# Minibinder mutations against a dihydrodipicolinate synthase family protein

The target was a dihydrodipicolinate synthase family protein from Enterobacterales.

Target sequence: MNQTMKFSGAVCPSVIPLDDSGQIDLTGLEKHMARLSDSGINGILLSGTIGEFATMSVRERAMLILEARKMSDLPLIAHISSTVEEDMLYLADAAYDSGYDAVMVLPQYYYAQTSRQLLSYFRSLDRKLAGDWFIYNFPARTGCDVDAHLVRMLAESCPRFIGLCCKNR

Starting binder, the first template: RRRKSIEKLIEILRELLREDDDDDEEDDEDIEEVLKILEEHRDAVVIIIIYPDYMKVIIIDEDGEVYVIPFKRRRRR

This is the structural model for those sequences.
């Protein structure tokens, strides 16, 4: 696959708007994604907080993936993290089968992990995922911090690992 | 701490750009640019995209402004 042709310019996160009842506001999402698509960026990350995804069923998250695909022709990245591996792989397949360009994975956020444990976890995940993936490094929420050595090891040994997303705080 | 997070980000960038005995001054200037942007912005999202011979750092600041800093990665022999 032509990895070097993905994300030719800027990739920007999209908020996932909710209505007053806490359900996904698909009309609001469509408007926001249309604005992003018209802004000159070259990819959209469907981002939400860990707390938002933790309260959604796998069914709701899969629906979001399928519906958001219809809202933009740009490259898309889906957030797939779950404490249940089967659910992660299901969401990943939903994204890849819908034409998403990559998925976003948190370090295993339910348990504190050492760098060696994270390396083993991500290498196993790389073998199981059908497409490209990013790490979302958010140590304030996960209790795990992805260090420079780990990133280098993943870049050298995981052919589908293509980057990471983080904040400067 | 934001400063500590920035230092870790810079360390990641240096590690991804490292080849054996690498002293490429062009990379140092581009890394300094990334550092300057991150220090000037309180709440930025950073996306690092890794290609076999190329790396791209995308910074989205708190106002939605986008910075793209490309890096050349040397091919292993």
């Amino acid at each position: 696959m032509n990895q070097t042709m993905k994300f030719s310019g800027a990739v920007c996160p999209s908020v996932i708007p909710l209505d007053d009842s806490g359900q996904i506001d698909l009309t609001g999402l469509e408007k926001h994604m249309a604005r992003l698509s018209d802004s000159g960026i070259n990819g959209i990350l469907l981002s939400g907080t860990i707390g938002e995804f933790a309260t959604m069923s796998v069914r709701e998250r899969a629906m979001l993936i399928l519906e958001a695909r219809k809202m933009s022709d740009l490259p898309l990245i889906a957030h797939i993290s779950s404490t249940v591996e089967e659910d992660m792989l299901y969401l990943a397949d939903a994204a890849y089968d819908s034409g998403y360009d990559a998925v976003m994975v948190l370090p295993q956020y339910y348990y504190a992990q050492t760098s060696r444990q994270l390396l083993s976890y991500f290498r196993s995940l790389d073998r199981k995922l059908a497409g490209d993936w990013f790490i979302y490094n958010f140590p304030a929420r996960t209790g795990c911090d992805v260090d420079a050595h780990l990133v280098r090891m993943l870049a050298e040994s995981c052919p589908r690992f293509i980057g990471l997303c983080c904040k400067n705080r | 701490r934001r400063r500590k997070s920035i230092e870790k980000l810079i360390e990641i960038l240096r590690e991804l750009l490292r080849e054996d005995d690498d002293d490429d001054e062009e990379d140092d200037e581009d890394i300094e640019e990334v550092l300057k942007i991150l220090e000037e912005h309180r709440d930025a999202v950073v996306i690092i995209i890794i290609y076999p011979d190329y790396m791209k750092v995308i910074i989205i600041d708190e106002d939605g402004e986008v910075y793209v800093i490309p890096f050349k990665r040397r091919r292993r022999r």

All structures and binding outcomes are computed predictions, with no affinity measurements behind them.

## Round 1: E15F/R76Y

E15F/R76Y lowered predicted affinity and was discarded. In the binder's first helix, E15 had formed a salt bridge with target R152. Phenylalanine still lay against target A148 and R152 and reached H149, but the added packing may not have made up for the lost charge pair. Loop position 76 made no stable contact with either side chain.

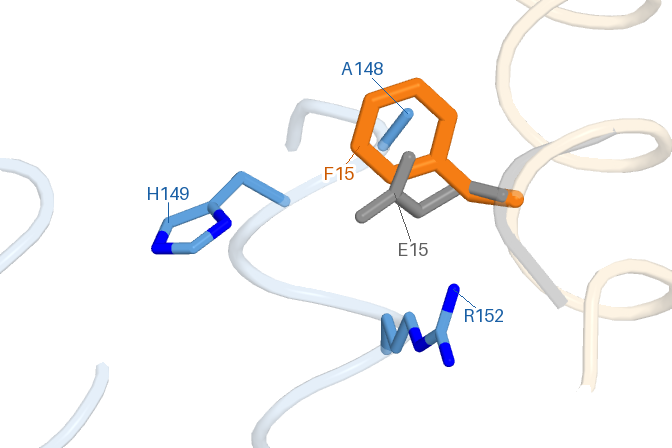
E15F is shown with the old side chain in gray, the new one in orange, and target A148, H149 and R152 in blue. Dashes in these pictures mark polar contacts in a single prediction; a bond that most other predictions lack is treated as absent in the text.

## Round 2: L16F/A44R

L16F/A44R was predicted to be severely damaging and was dropped. Helical L16 had rested on target V151, while the backbone of loop residue A44 hydrogen-bonded to target N168. Either larger side chain might have crowded its site, but the variant could not be placed reliably on the target, leaving the cause open.

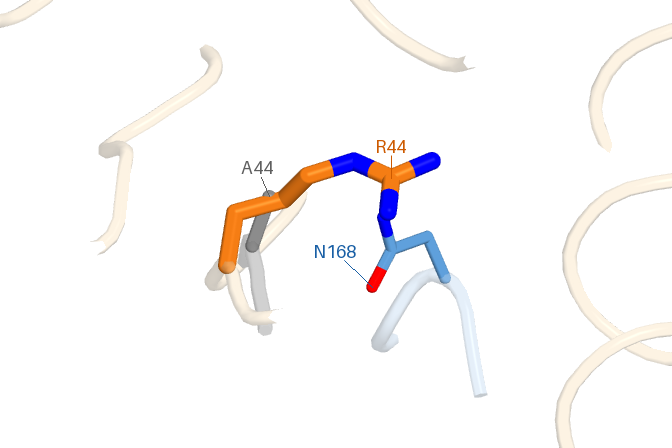
A44R is shown near target N168, with the variant superimposed on the template's pose.

## Round 3: V45I/I47F

V45I/I47F was predicted to be tolerated, and the template stayed. Both positions lie in the binder's first strand. I45 kept valine's contact with target K167 and added P13, while F47 kept target V11 and C165 and added L45. Larger hydrophobic groups evidently fitted, although binder K56 lost a hydrogen bond to target G9, possibly offsetting any gain.

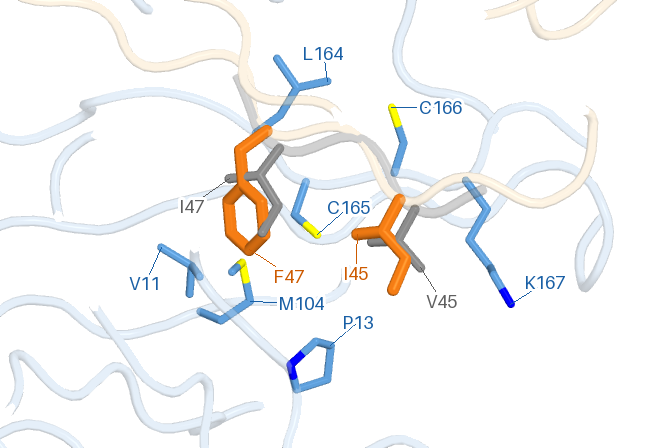
V45I/I47F is shown among target V11, P13, M104, C165 and K167.

## Round 4: L9E/L38M

By the model, L9E/L38M was less likely to bind, so it was set aside. Helical L9 had packed against target C166 and N168, whereas glutamate retained only C166 and put a charge where a hydrophobic group had been. In the second helix, M38 lacked the backbone hydrogen bond from L38 to target N168. Either change could have contributed.

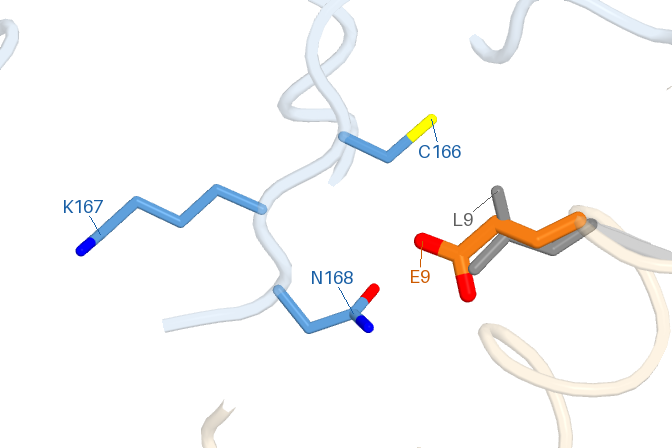
L9E is shown beside target C166, K167 and N168.

## Round 5: D43E/I48R

Predicted affinity was far lower for D43E/I48R, which was rejected. Loop residue D43 had formed a salt bridge with target K167, and strand residue I48 had met target L164 through both backbone hydrogen bonding and packing. No reliable complex emerged. Arginine against a leucine seemed more disruptive than lengthening an acid, but the mutations were not separated.

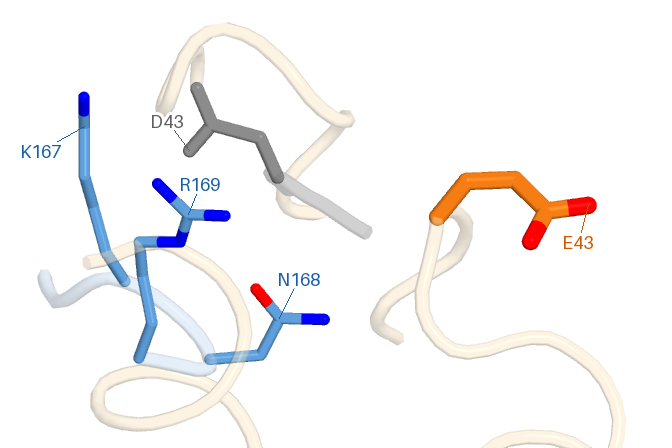
D43E is overlaid on the template's pose near target K167, N168 and R169.

## Round 6: I49F/Y51T

I49F/Y51T left predicted affinity about unchanged and was not adopted. In the first strand, F49 preserved isoleucine's packing with target F7 and F134 and added V11. T51 gave up tyrosine's packing with target Q3 and T4 and its hydrogen bonds to the backbone of K6 and F7. Either those contacts mattered little or the new phenylalanine compensated.

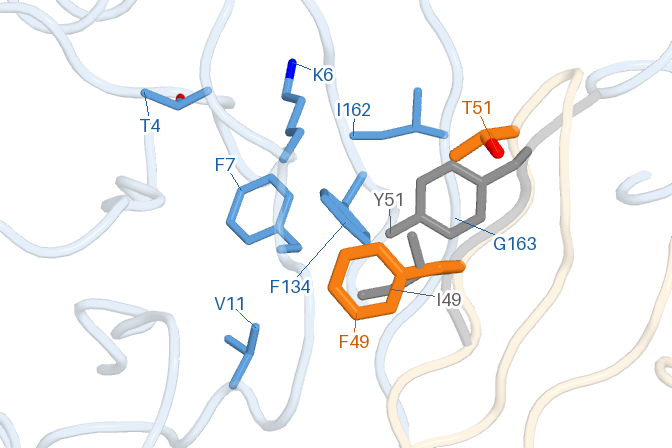
I49F/Y51T is shown with target T4, K6, F7, V11 and F134.

## Round 7: E15K/A44Q

The model rated E15K/A44Q much less likely to bind, and it was discarded. Lysine replaced the acidic partner of target R152 with a like charge, and glutamine enlarged the loop residue beside target N168. Each position had already featured in an unfavorable pair, so either could have been responsible. The modelled complex was too uncertain to show new contacts.

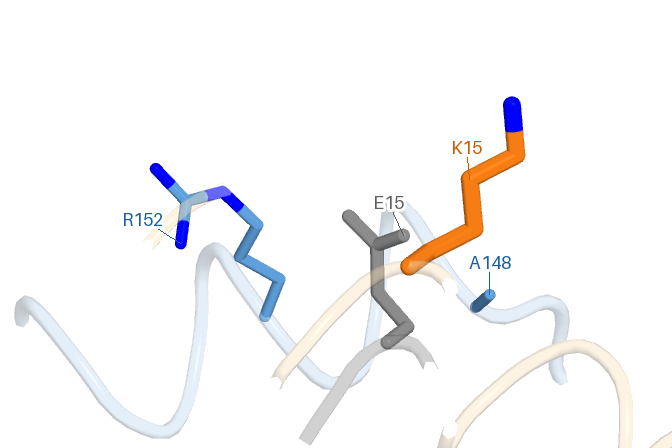
E15K is shown with target A148 and R152.

## Round 8: I48M/Y51T

I48M/Y51T was predicted to be damaging and was not kept. M48 maintained the backbone bonding and packing with target L164, while T51 again lost tyrosine's contacts. Binder R2 also left target N168 and R169. Because Y51T had been tolerated alongside I49F, suspicion fell on methionine, which is more flexible and less suited to a strand than isoleucine, although it was never tested alone.

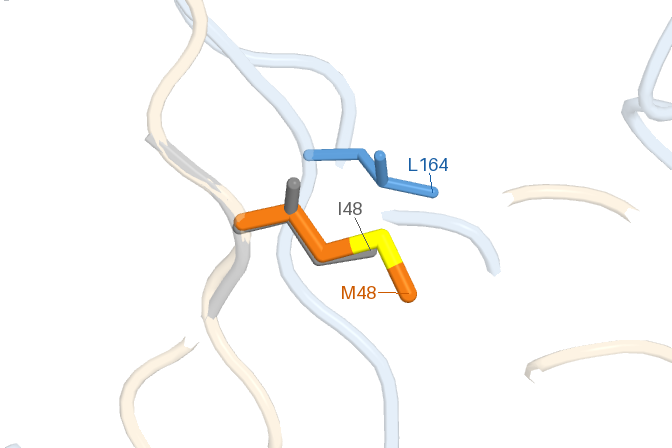
I48M is shown against target L164.

## Round 9: R2F/L16I

With R2F/L16I, predicted affinity was much lower, and the template stood. N-terminal R2 had lain against target N168 and R169, whereas phenylalanine made no lasting contact. I16 still touched target V151, though its branching suits a helix less well than leucine does. Binder A44 also lost a hydrogen bond to target N168. These changes did not clearly explain so large a drop.

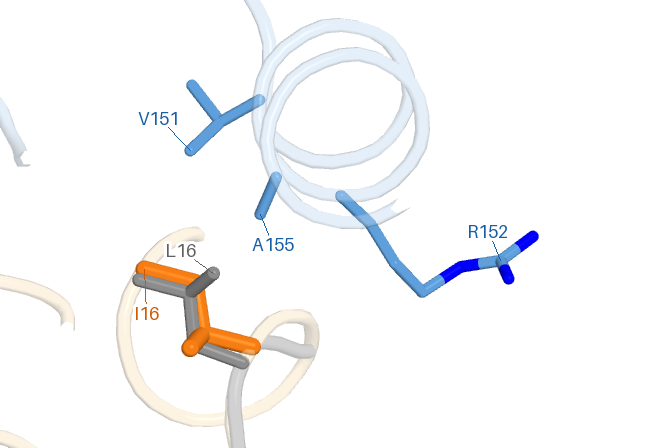
L16I is shown near target V151, R152 and A155.

## Round 10: I47W/Y51H

I47W/Y51H raised predicted affinity and became the template. I47 had touched target V11 and C165. Tryptophan kept both, extended to L45, I77, M104 and F134, and hydrogen-bonded to the backbone of V11. H51 retained none of tyrosine's contacts, and binder R2 moved off target N168 and R169.

The indole probably drove the gain by filling a hydrophobic pocket while offering a hydrogen-bond donor, which the phenylalanine of round 3 lacked. A contribution from Y51H could not be excluded.

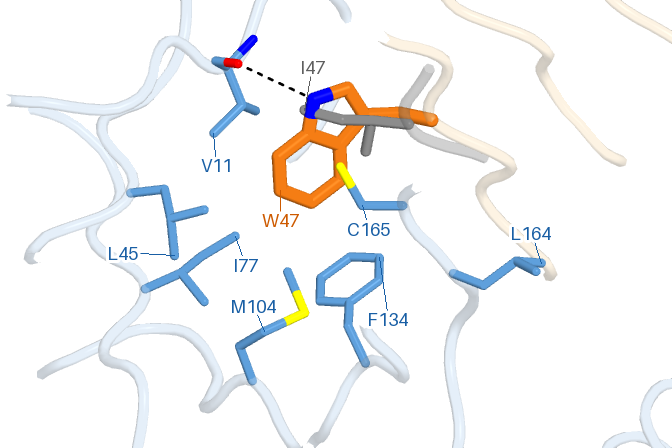
I47W is shown among target V11, L45, I77, M104, F134 and C165.

## Round 11: K8R/V45E

K8R/V45E was predicted to be tolerated but was not carried forward. In the first helix, arginine reproduced lysine's salt bridge and packing with target D145. V45 only grazed target C165, C166 and K167 in this template, and glutamate settled against C165. That light contact may explain why the strand accepted a charge here.

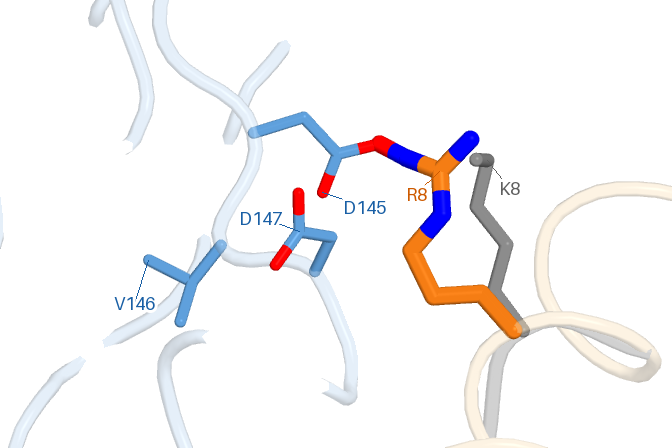
K8R is shown beside target D145, V146 and D147.

## Round 12: A44I/I58L

Predicted affinity was lower with A44I/I58L, so it was dropped. I44 kept the backbone hydrogen bond to target N168, and L58, in the second strand, still packed against target G9. However, binder L38 and H41 both lost their hydrogen bonds to N168. A bulkier residue 44 may have shifted the loop, consistent with rounds 2 and 7, though I58L could also have contributed.

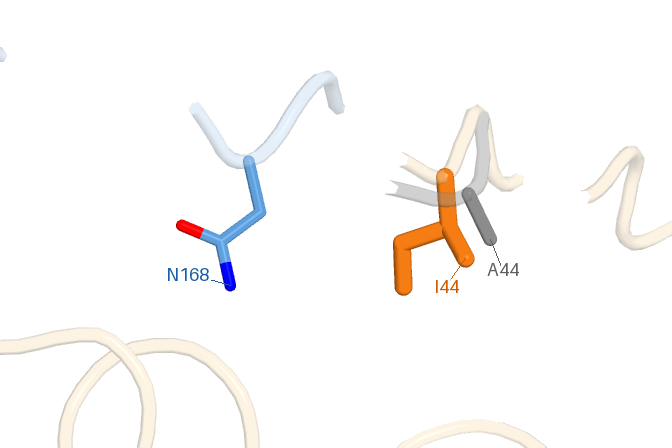
A44I is shown next to target N168.

## Round 13: H41N/I58V

H41N/I58V made no appreciable difference to predicted affinity, and the template was retained. N41 bonded to target N168 through its backbone as histidine had, an interaction that needs no particular side chain. The shorter V58 only brushed target G9 and A10, suggesting that isoleucine's packing on G9 contributed little.

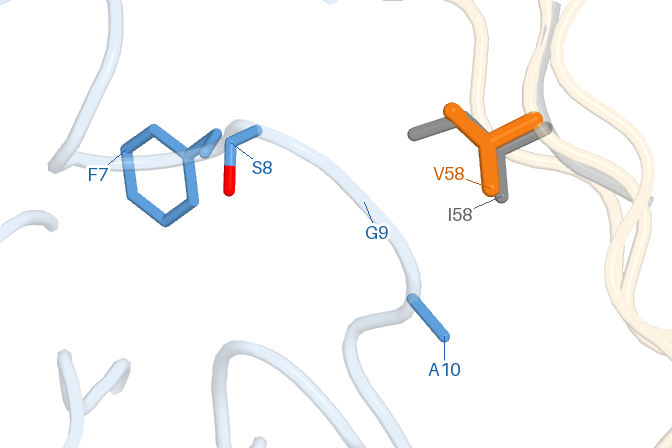
I58V is shown near target F7, S8, G9 and A10.

## Round 14: K8E/R73K

By the model, K8E/R73K was about as likely to bind as the template, which stayed in place. Glutamate exchanged the salt bridge with target D145 for a like-charge encounter, and K73 lost arginine's faint contact with target A155. Tolerance of the charge reversal suggested that this salt bridge was worth little, perhaps because water screened it.

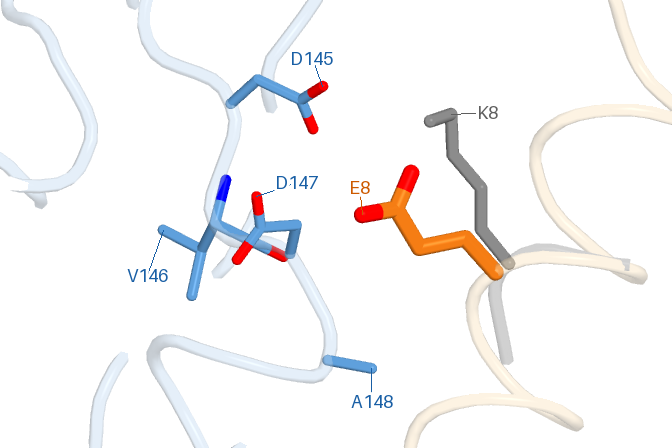
K8E is shown with target D145, V146, D147 and A148.

## Round 15: K8N/R42P

K8N/R42P was predicted to be advantageous and became the template. In place of lysine's salt bridge, N8 hydrogen-bonded to target D145 and the backbone of V146 while still packing on D145. Loop residue R42 had only skimmed target N168 and R169, whereas proline rested against R169. Binder L38 and H41 lost their bonds to target N168.

The short amide may have suited its site better than a long charged group. Proline may also have stiffened the loop and removed a positive charge near target R169. Their contributions were not separated.

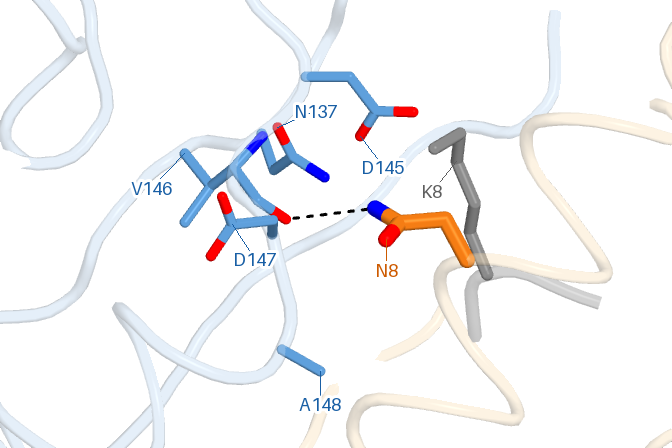
K8N is shown among target N137, D145, V146, D147 and A148.

## Round 16: E11S/H41N

E11S/H41N was predicted to be tolerated and was not adopted. Serine loosened the packing that helical E11 had made with target A148. N41 gained a backbone hydrogen bond to target N168, and binder L38 and A44 regained theirs. These bonds brought no net predicted benefit, so they were probably minor or offset by the lost packing.

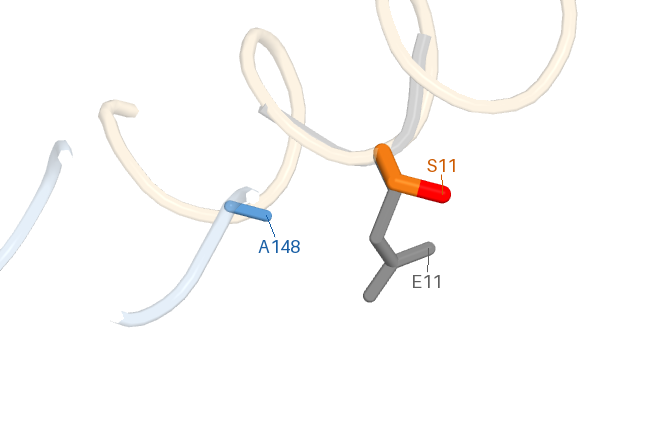
E11S is shown beside target A148.

## Final design and target preferences

The best design came from round 15 and carried K8N/R42P/I47W/Y51H. Its predicted affinity was higher than that of the starting binder, and its interface was modelled with confidence.

Final sequence: RRRKSIENLIEILRELLREDDDDDEEDDEDIEEVLKILEEHPDAVVWIIIHPDYMKVIIIDEDGEVYVIPFKRRRRR

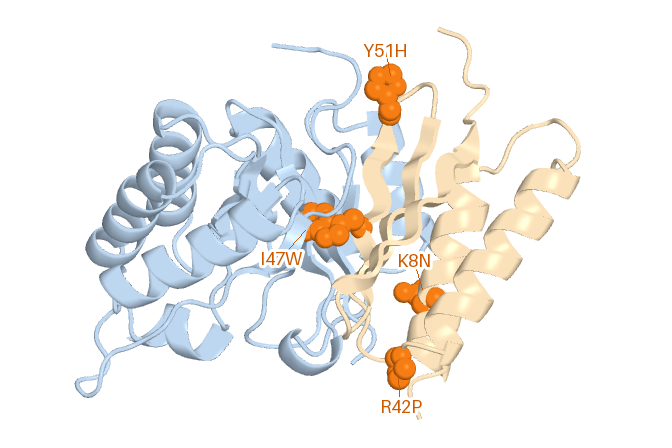
The final complex is shown with the target in pale blue, the binder in pale orange, and side chains differing from the start as orange spheres.

The predictions favored a binder strand paired with the target backbone, with V46, I48 and I50 bonded to target C166, L164 and I162. Along it, they favored tryptophan at 47 for the pocket around target V11, L45, I77, M104 and F134, isoleucine at 48, and a hydrophobic residue at 49 against target F134.

In the binder's first helix, the preferred design had asparagine at 8 for target D145 and V146, leucine at 9 for target C166, I12 and L16 against target V151, and glutamate at 15 for target R152. In the loop before the strand, it combined P42 and D43 against target R169 with a small alanine at 44. Binder positions 11, 41 and 45 accepted the substitutions tried, and tyrosine at 51 appeared dispensable.

Since mutations always came in pairs, the changes to avoid were inferred rather than isolated. The predictions disfavored variants that enlarged binder residue 44, removed the acid at 15, replaced L16 or I48, or introduced a charge at 9.